# Mutating a nanobody against an Aeropyrum protein

The target is a plant antimicrobial peptide domain-containing protein from Aeropyrum, possibly just one domain of it. The site spans strands, helices and adjoining loops, where hydrophobic side chains lie among many acidic ones.

Target sequence: MGSGDNGRESLEEALERTLEELSLLIGKKLVGVALSTYALELVFEDCRVVAVSPSPGIPELRVSSLEEGECRCLKECLEKHGIGKEETQDCMDACIESTYKEAGGGEG

Starting nanobody (VHH) sequence: QVQLVESGGGLVQPGRSLRLSCAASGYDLGGLYVAWYRQAPGKQRELVASIFLADIIKYADSVKGRFTISRDNGKNTVYLQMNSLKPEDTAVYYCNVKALGYWGQGTQVTVSS

Predicted starting complex, target first:
Amino acid sequence: MGSGDNGRESLEEALERTLEELSLLIGKKLVGVALSTYALELVFEDCRVVAVSPSPGIPELRVSSLEEGECRCLKECLEKHGIGKEETQDCMDACIESTYKEAGGGEG
Amino acid sequence: QVQLVESGGGLVQPGRSLRLSCAASGYDLGGLYVAWYRQAPGKQRELVASIFLADIIKYADSVKGRFTISRDNGKNTVYLQMNSLKPEDTAVYYCNVKALGYWGQGTQVTVSS
């Protein structure tokens, strides 16, 4: 009765879960992207993030969510300044600081 | 439960390099806004560098061109590469996940001859 040998999720179970999470994104608008030498990140209109990064064997796929305030900031800054602009970086920093001022250890 | 652990600090001579790590456990940092701050004795804590997603990055003017922030999602870790270190860089360095209010305990960097 073989499938009871786990202390952890099997690879096949992880792939099925990931596919289910990805399927919830079908039809949703892509609103942000990031690419580095180590990761591709896709941000969707419901603030979910799909991250693809290398790992031993099969590339790691993760579905996560941005914090609500971060997602709002990203949408506003991209709408105002566009992707890949220095103004977008400044916009994000200012928006995050304004949104999360208590979390920064007090004084801002 | 989320934990952030900074590492990589130490005592080095001016002109040398250090690489700081901020490793998270219990939560996937993903593309969340993560910042490095530093605090020297008698001074206020200051932003050193921040990263949001892979390509929204900002540096303090005092470190621009010498420090590089990056992240490795496979290791759930954010890095600060610190090159051409100066005595003025001496401080405790803290990593912070701004939206979640989490701080690490800090790692000491001392630059002196």

All structures and outcomes here are computed predictions, untested by experiment. Numbering runs sequentially along each chain, with no antibody scheme, and residues belong to the binder unless marked as the target's. Each design is made from and compared with the running best, initially the starting nanobody.

## Asp28→Asn + Tyr33→Lys

What effect does Asp28→Asn + Tyr33→Lys have on binding? A very unfavourable one: predicted binding suffers greatly.

In CDR1, Asp28 forms a salt bridge with target Arg62. Tyr33 rests against target Ile96, hydrogen-bonds to target Asp93 and has a backbone hydrogen bond to target Glu70. With the charge and ring both gone, no reliable pose emerges; either loss could be responsible.

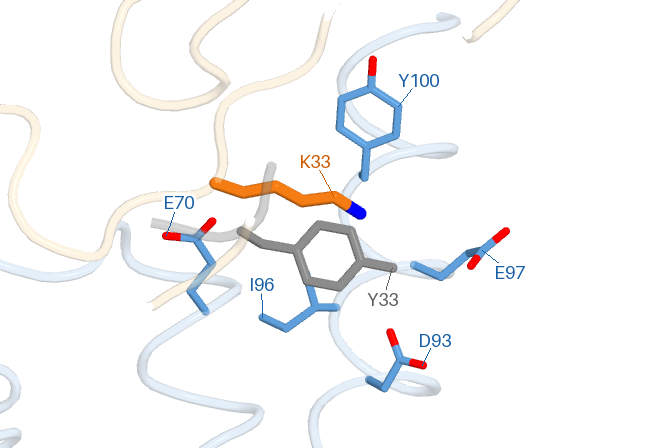
Tyr33→Lys, with the old side chain gray, the new one orange, and target Glu70, Asp93, Ile96, Glu97 and Tyr100 blue. In every panel, a dashed line is a polar contact in that particular model; a bond that most other predictions lack is treated as absent in the text.

## Tyr33→Phe

How does Tyr33→Phe affect binding strength? Predicted strength decreases sharply.

Phenylalanine keeps the ring but lacks the hydroxyl that bonds to target Asp93, and the binder's placement becomes uncertain. A wholly nonpolar ring may be ill suited to these acidic surroundings.

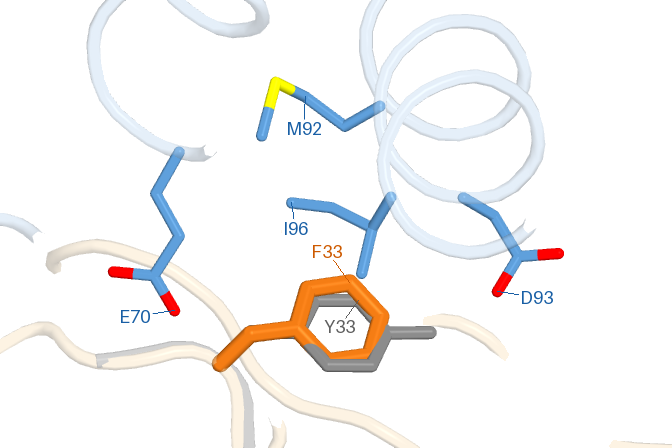
Tyr33→Phe laid onto the earlier pose, with target Glu70, Met92, Asp93 and Ile96.

## Ile56→Val + Leu100→Met

Does Ile56→Val + Leu100→Met weaken or strengthen the grip? It greatly weakens the modelled grip.

Ile56 in CDR2 lies against target Gln89 and Met92, while Leu100 in CDR3 only grazes target Glu67. The variant has no dependable pose. Shortening Ile56 may cost useful packing, though neither mutation is tested alone.

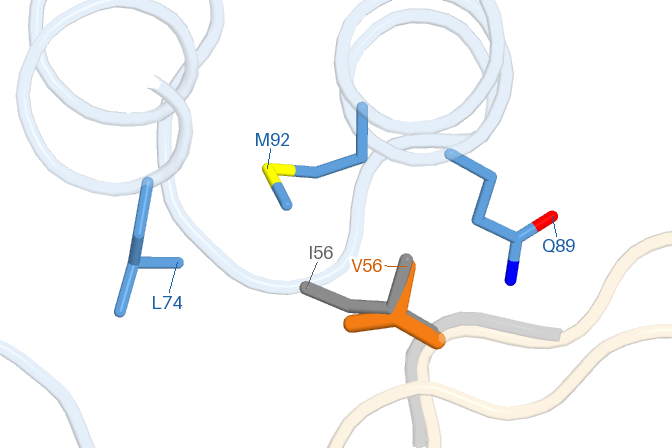
Ile56→Val laid onto the earlier pose, with target Leu74, Gln89 and Met92.

## Asp55→Glu

What does Asp55→Glu do to binding? It is unfavourable: predicted binding suffers.

Asp55 in CDR2 sits against target Ala34. Glutamate keeps the charge but adds a methylene, so its reach or flexibility may be the problem; the pose is too uncertain to tell.

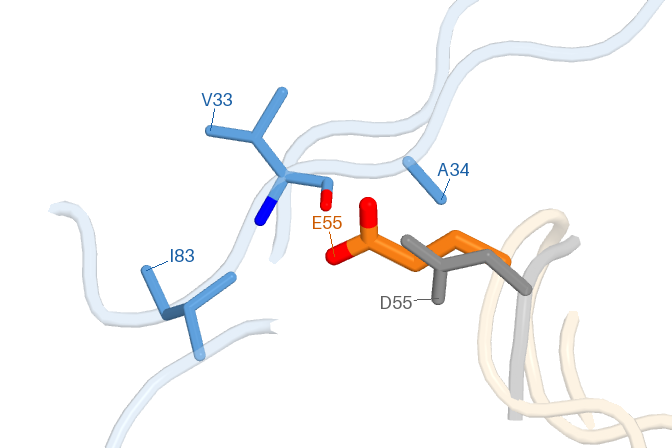
Asp55→Glu with target Val33, Ala34 and Ile83.

## Ala54→Lys + Leu100→Arg

What is the impact of Ala54→Lys + Leu100→Arg? Computed binding strength falls steeply.

Ala54 in CDR2 touches target Ala34 and makes a backbone hydrogen bond to target Glu41; Leu100 hardly reaches target Glu67. Although positive charges might seem to suit an acidic target, this pair yields no convincing complex, and the cause cannot be assigned to either.

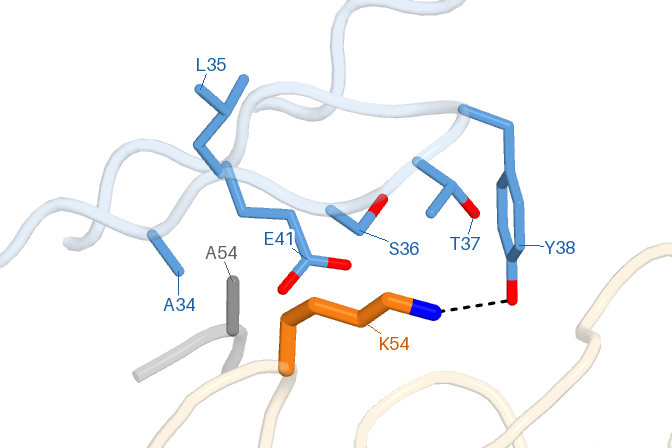
Ala54→Lys with target Ala34, Leu35, Ser36, Tyr38 and Glu41.

## Gly30→Ser + Tyr33→Trp

Does Gly30→Ser + Tyr33→Trp tighten or loosen the grip? Neither: the predicted grip is essentially unchanged, and the starting nanobody remains the running best.

Position 30 in CDR1 trades a faint contact with target Glu41 for faint ones with target Arg62 and Ser64. Trp33 keeps the backbone bond to target Glu70 and the contact with target Ile96, but loses the hydrogen bond to target Asp93. That bond thus seems dispensable, and a large aromatic with some polarity may suffice.

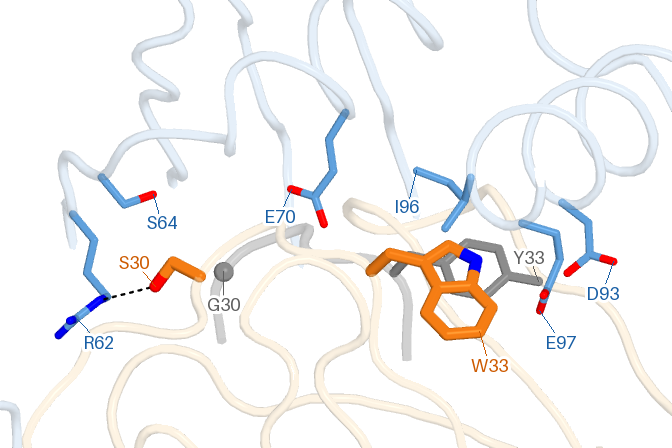
Gly30→Ser + Tyr33→Trp with target Arg62, Ser64, Glu70, Asp93 and Ile96.

## Ile57→Leu

How does binding respond to Ile57→Leu? Very unfavourably: predicted binding suffers badly.

Ile57 in CDR2 only brushes target Gln89, yet its isomer leaves the binder without a settled pose. The contacts do not explain this; branching near the backbone may help hold CDR2 in shape.

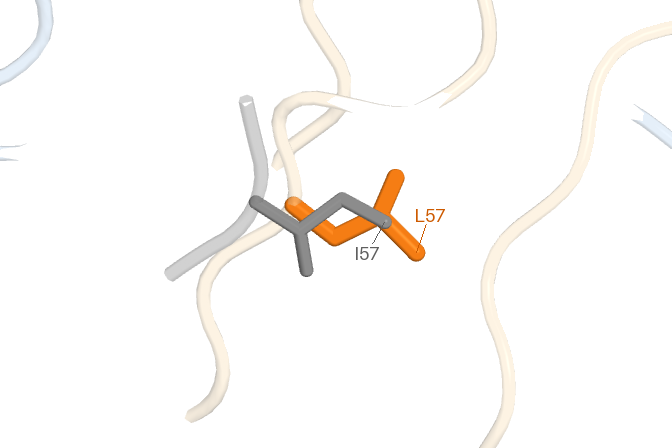
Ile57→Leu, with no target residue close enough to draw.

## Ala54→Gly + Asp55→Arg

What happens to binding strength with Ala54→Gly + Asp55→Arg? It is predicted to decrease greatly.

Both original CDR2 residues lean on target Ala34. Glycine removes a methyl and frees the backbone, while arginine adds bulk and reverses a charge. Either could explain why the variant cannot be placed reliably.

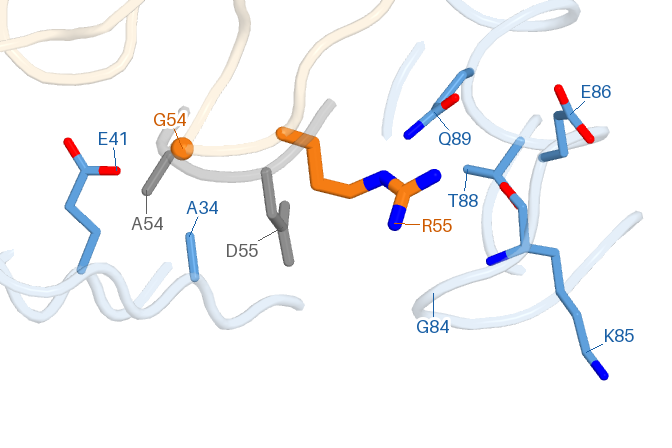
Ala54→Gly + Asp55→Arg laid onto the earlier pose, with target Ala34, Glu41, Lys85, Glu86 and Gln89.

## Gly31→Arg + Ala99→Val

Is the grip stronger or weaker with Gly31→Arg + Ala99→Val? Far weaker, as modelled.

Gly31 in CDR1 skims target Glu41 and Leu66, and Ala99 in CDR3 nestles among target Glu67, Glu70 and Tyr100. No trustworthy pose remains, perhaps because one or both positions lack room for more bulk.

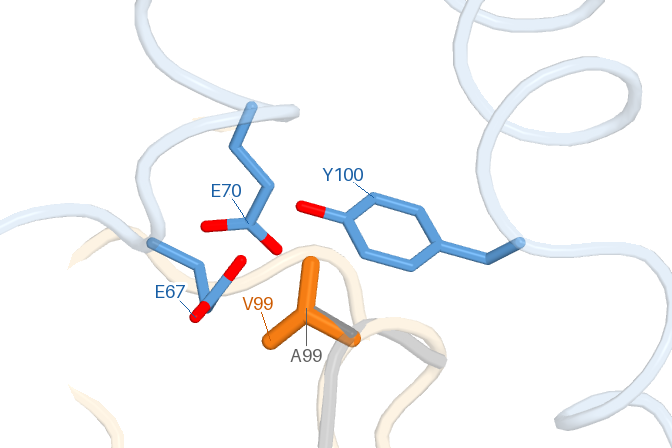
Ala99→Val laid onto the earlier pose, with target Glu67, Glu70 and Tyr100.

## Gly31→Asn + Leu53→Tyr

What is the effect of Gly31→Asn + Leu53→Tyr? Strongly unfavourable: computed binding is much poorer.

Leu53 in CDR2 makes a hydrophobic contact with target Val43, while Gly31 has only marginal contacts. Both grow, and the pose becomes doubtful. This pair cannot separate the effect of the ring from that of losing glycine's flexibility.

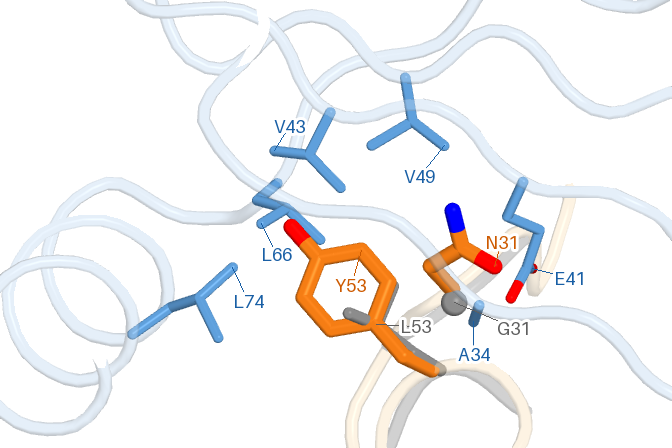
Gly31→Asn + Leu53→Tyr laid onto the earlier pose, with target Glu41, Val43, Val49, Leu66 and Leu74.

## Ile57→Tyr + Ala99→Leu

How does Ile57→Tyr + Ala99→Leu affect binding strength? Predicted strength drops heavily.

The binder again finds no clear placement. Leucine may crowd target Glu67, Glu70 and Tyr100 where alanine fits, but replacing Ile57 has already proved costly alone, despite its slight contact with the target.

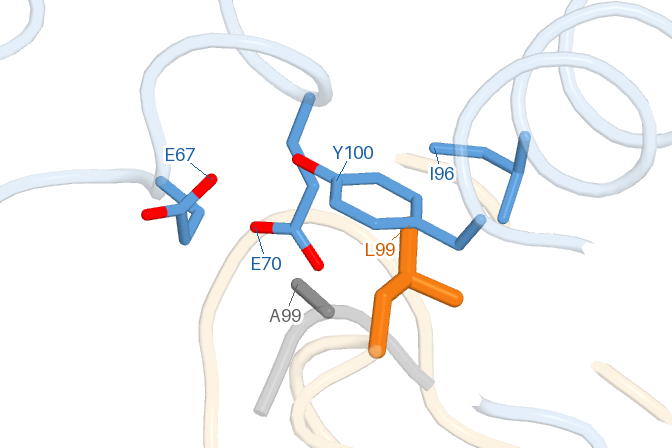
Ala99→Leu laid onto the earlier pose, with target Glu67, Glu70, Ile96 and Tyr100.

## Ala99→Ser + Leu100→Arg

Does Ala99→Ser + Leu100→Arg weaken or strengthen the grip? It strengthens the predicted grip, and both mutations enter the running best.

Ser99 retains alanine's contacts and adds a hydrogen bond to target Glu70. Arg100 turns a glancing contact with target Glu67 into packing and a salt bridge. Both plausibly suit this acidic patch, though their shares are unknown. Arg100 is evidently acceptable here, which casts suspicion on Lys54 in the earlier pairing.

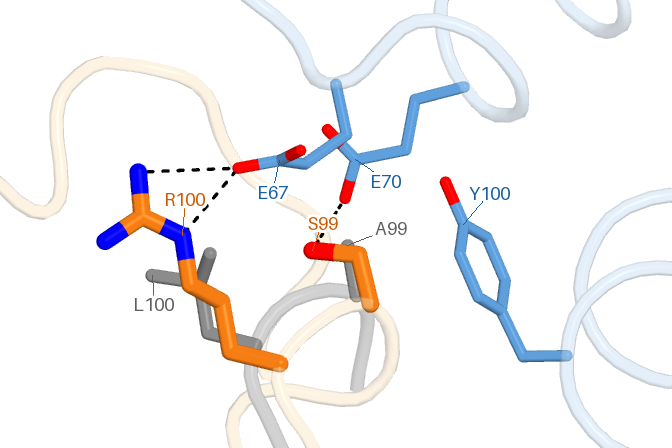
Ala99→Ser + Leu100→Arg with target Glu67, Glu70 and Tyr100.

## Leu32→Lys + Ala54→Ile

What effect does Leu32→Lys + Ala54→Ile have? A favourable one: predicted binding improves, and this design becomes the running best.

In CDR1, Leu32 lies against target Leu66 and Glu70. Lys32 brings positive charge alongside target Glu67 and Glu70 and hydrogen-bonds to the backbone of target Ser65. Ile54 keeps the backbone bond to target Glu41 and spreads across target Ala34, Leu35, Ser36, Ala39 and Glu41. Charge matching and broader packing may both help.

Elsewhere, Tyr27 and Asp28 gain hydrogen bonds to target Glu67 and Ser64 respectively, although Ser99 loses its packing against target Glu70 and Asp72 nears the like-charged target Glu60.

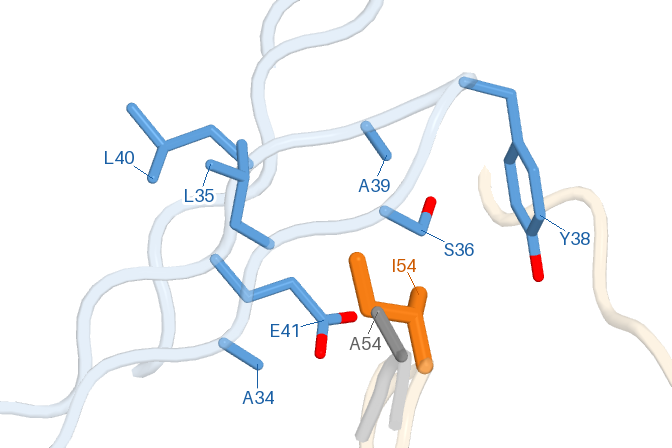
Ala54→Ile with target Ala34, Leu35, Ser36, Ala39 and Glu41.

## Lys58→Arg

What is the impact of Lys58→Arg on binding strength? Computed strength is about the same, so lysine stays.

In the running best, Lys58 of CDR2 touches target Asp93 and forms a salt bridge with it. Arginine reproduces both interactions, which probably explains the even result.

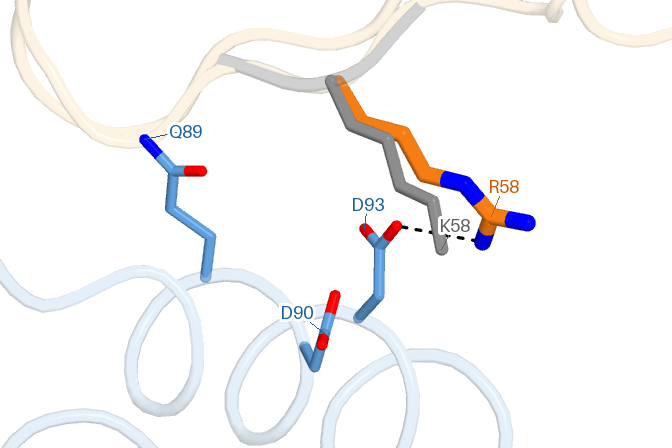
Lys58→Arg with target Gln89, Asp90 and Asp93.

## Leu53→Lys

Does Leu53→Lys tighten or loosen the grip? It loosens the modelled grip drastically.

Leu53 now sits against target Glu41, Val43, Val49 and Leu74. With lysine, no credible pose is found. Burying a charge in this largely hydrophobic patch probably costs more than the one glutamate can repay.

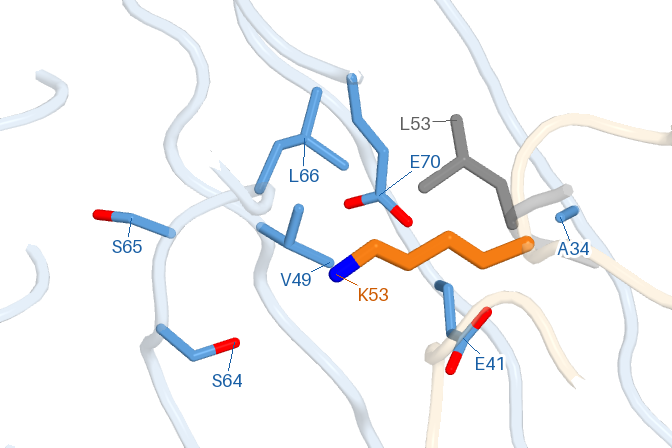
Leu53→Lys with target Ala34, Glu41, Val49, Leu66 and Glu70.

## Leu53→Asn + Lys58→Tyr

What does Leu53→Asn + Lys58→Tyr do to binding? It is highly unfavourable: predicted binding suffers severely.

Polar Asn53 only grazes target Glu41, Val43, Val49 and Leu66. Tyr58 gives up the salt bridge to target Asp93 and finds no lasting partner. Phe52 and Ile54 also lose some packing, while Tyr27 and Lys32 gain some. A looser CDR2 is the likely cause, and either mutation could contribute.

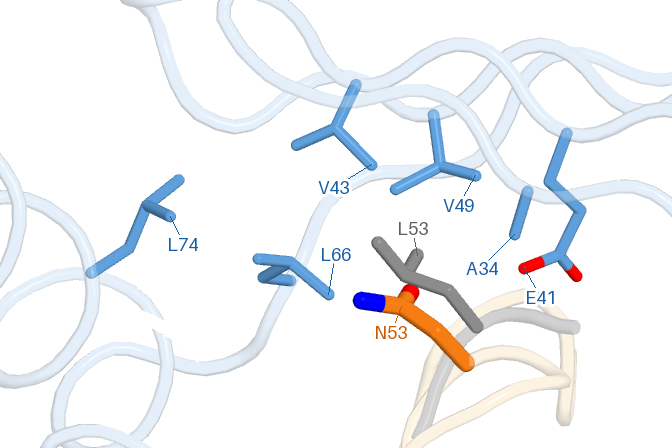
Leu53→Asn with target Glu41, Val43, Val49, Leu66 and Leu74.

## Ile54→Met + Lys58→Asn

How does Ile54→Met + Lys58→Asn affect binding strength? Predicted strength is essentially unaffected, and neither mutation is kept.

Met54 preserves the backbone bond to target Glu41 and lies against target Tyr38, Ala39 and Glu41. Asn58 replaces the salt bridge with hydrogen bonds to target Asp93 and the backbone of target Gln89. Each may be a fair substitute, or their effects may cancel.

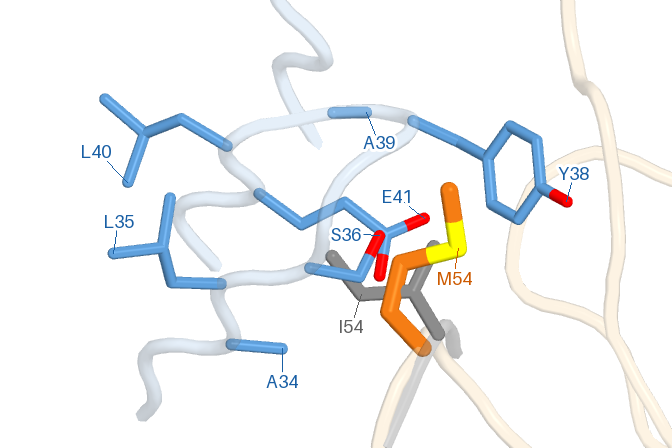
Ile54→Met with target Ala34, Tyr38, Ala39 and Glu41.

## Leu53→Tyr

Is the grip stronger or weaker with Leu53→Tyr alone? It is predicted to be stronger, and Tyr53 joins the running best.

Tyrosine keeps contact with target Val43 and Leu74, leaves target Glu41 and Val49, and reaches target Met92, suggesting that the ring spans this hydrophobic patch better. The pose shifts: Gly30 gains a backbone hydrogen bond to target Ser64, Asp28 swaps its bond to that serine for packing, and Tyr27 settles against target Glu67. Tyr33 loses its bond to target Asp93, and Phe52 parts from target Leu66.

Tyrosine's earlier poor showing may reflect its partner, Gly31→Asn, or the absence of the mutations adopted since.

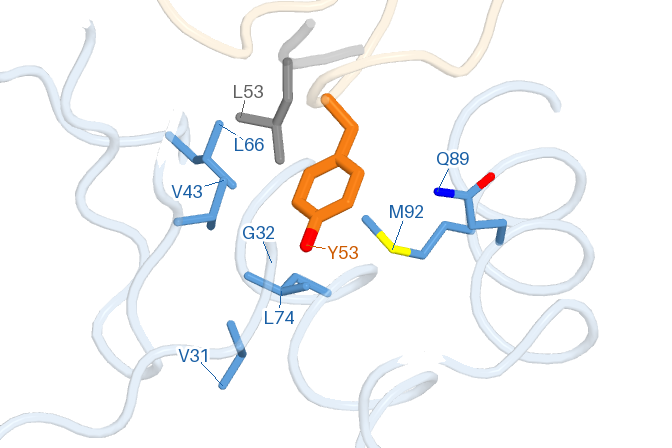
Leu53→Tyr with target Val43, Leu66, Leu74, Gln89 and Met92.

## Gly30→His + Gly31→Pro

How does binding respond to Gly30→His + Gly31→Pro? Very unfavourably: predicted binding suffers greatly, so both glycines stay.

His30 keeps the backbone bond to target Ser64, adds hydrogen bonds to target Glu41 and Ser64, and touches target Val49. Pro31 presses on target Val49, Ser65 and Leu66, where glycine makes little contact. As the pose moves, Phe52 and Tyr53 gain packing while Asp28, Lys32 and Tyr33 lose some. The contacts alone do not explain so large a decline; replacing the glycines may strain CDR1.

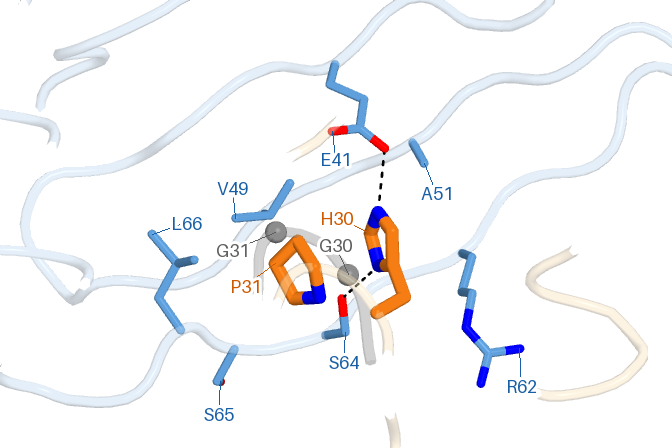
Gly30→His + Gly31→Pro with target Glu41, Val49, Ser64, Ser65 and Leu66.

## What this target wants from a binder

The overall best design carries Leu32→Lys + Leu53→Tyr + Ala54→Ile + Ala99→Ser + Leu100→Arg. It is predicted to bind far better than the start, with moderate confidence in its interface.

Final sequence: QVQLVESGGGLVQPGRSLRLSCAASGYDLGGKYVAWYRQAPGKQRELVASIFYIDIIKYADSVKGRFTISRDNGKNTVYLQMNSLKPEDTAVYYCNVKSRGYWGQGTQVTVSS

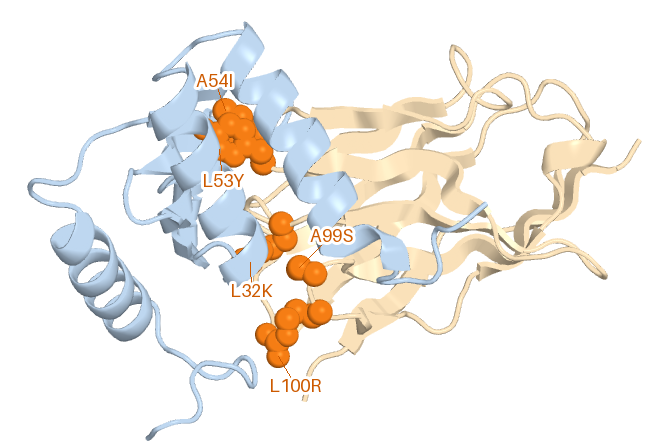
The whole final complex, with the target pale blue, the binder pale orange and side chains that differ from the start as orange spheres.

The predictions favour a CDR2 that covers the target's hydrophobic surface. Phe52, Tyr53 and Ile56 gather around target Met92, with Tyr53 also reaching target Val43 and Leu74; Leu53→Tyr is the only gain traced to one mutation. Position 54 suits a sizeable hydrophobic residue, isoleucine or methionine, beside target Glu41.

Around the target's acidic residues, they favour positive charges and hydrogen-bond donors: Lys32, a small Ser99 and Arg100 by target Glu67 and Glu70, and lysine, arginine or perhaps asparagine at 58 by target Asp93. Position 33 suits tyrosine or tryptophan against target Ile96.

The predictions argue against Phe33, Lys53, Glu55 and Leu57, each harmful alone, so even conservative changes deserve caution. More tentatively, since the evidence comes from paired mutations, they favour keeping Gly31 and avoiding asparagine at 53, lysine or glycine at 54, and bulky side chains at 99.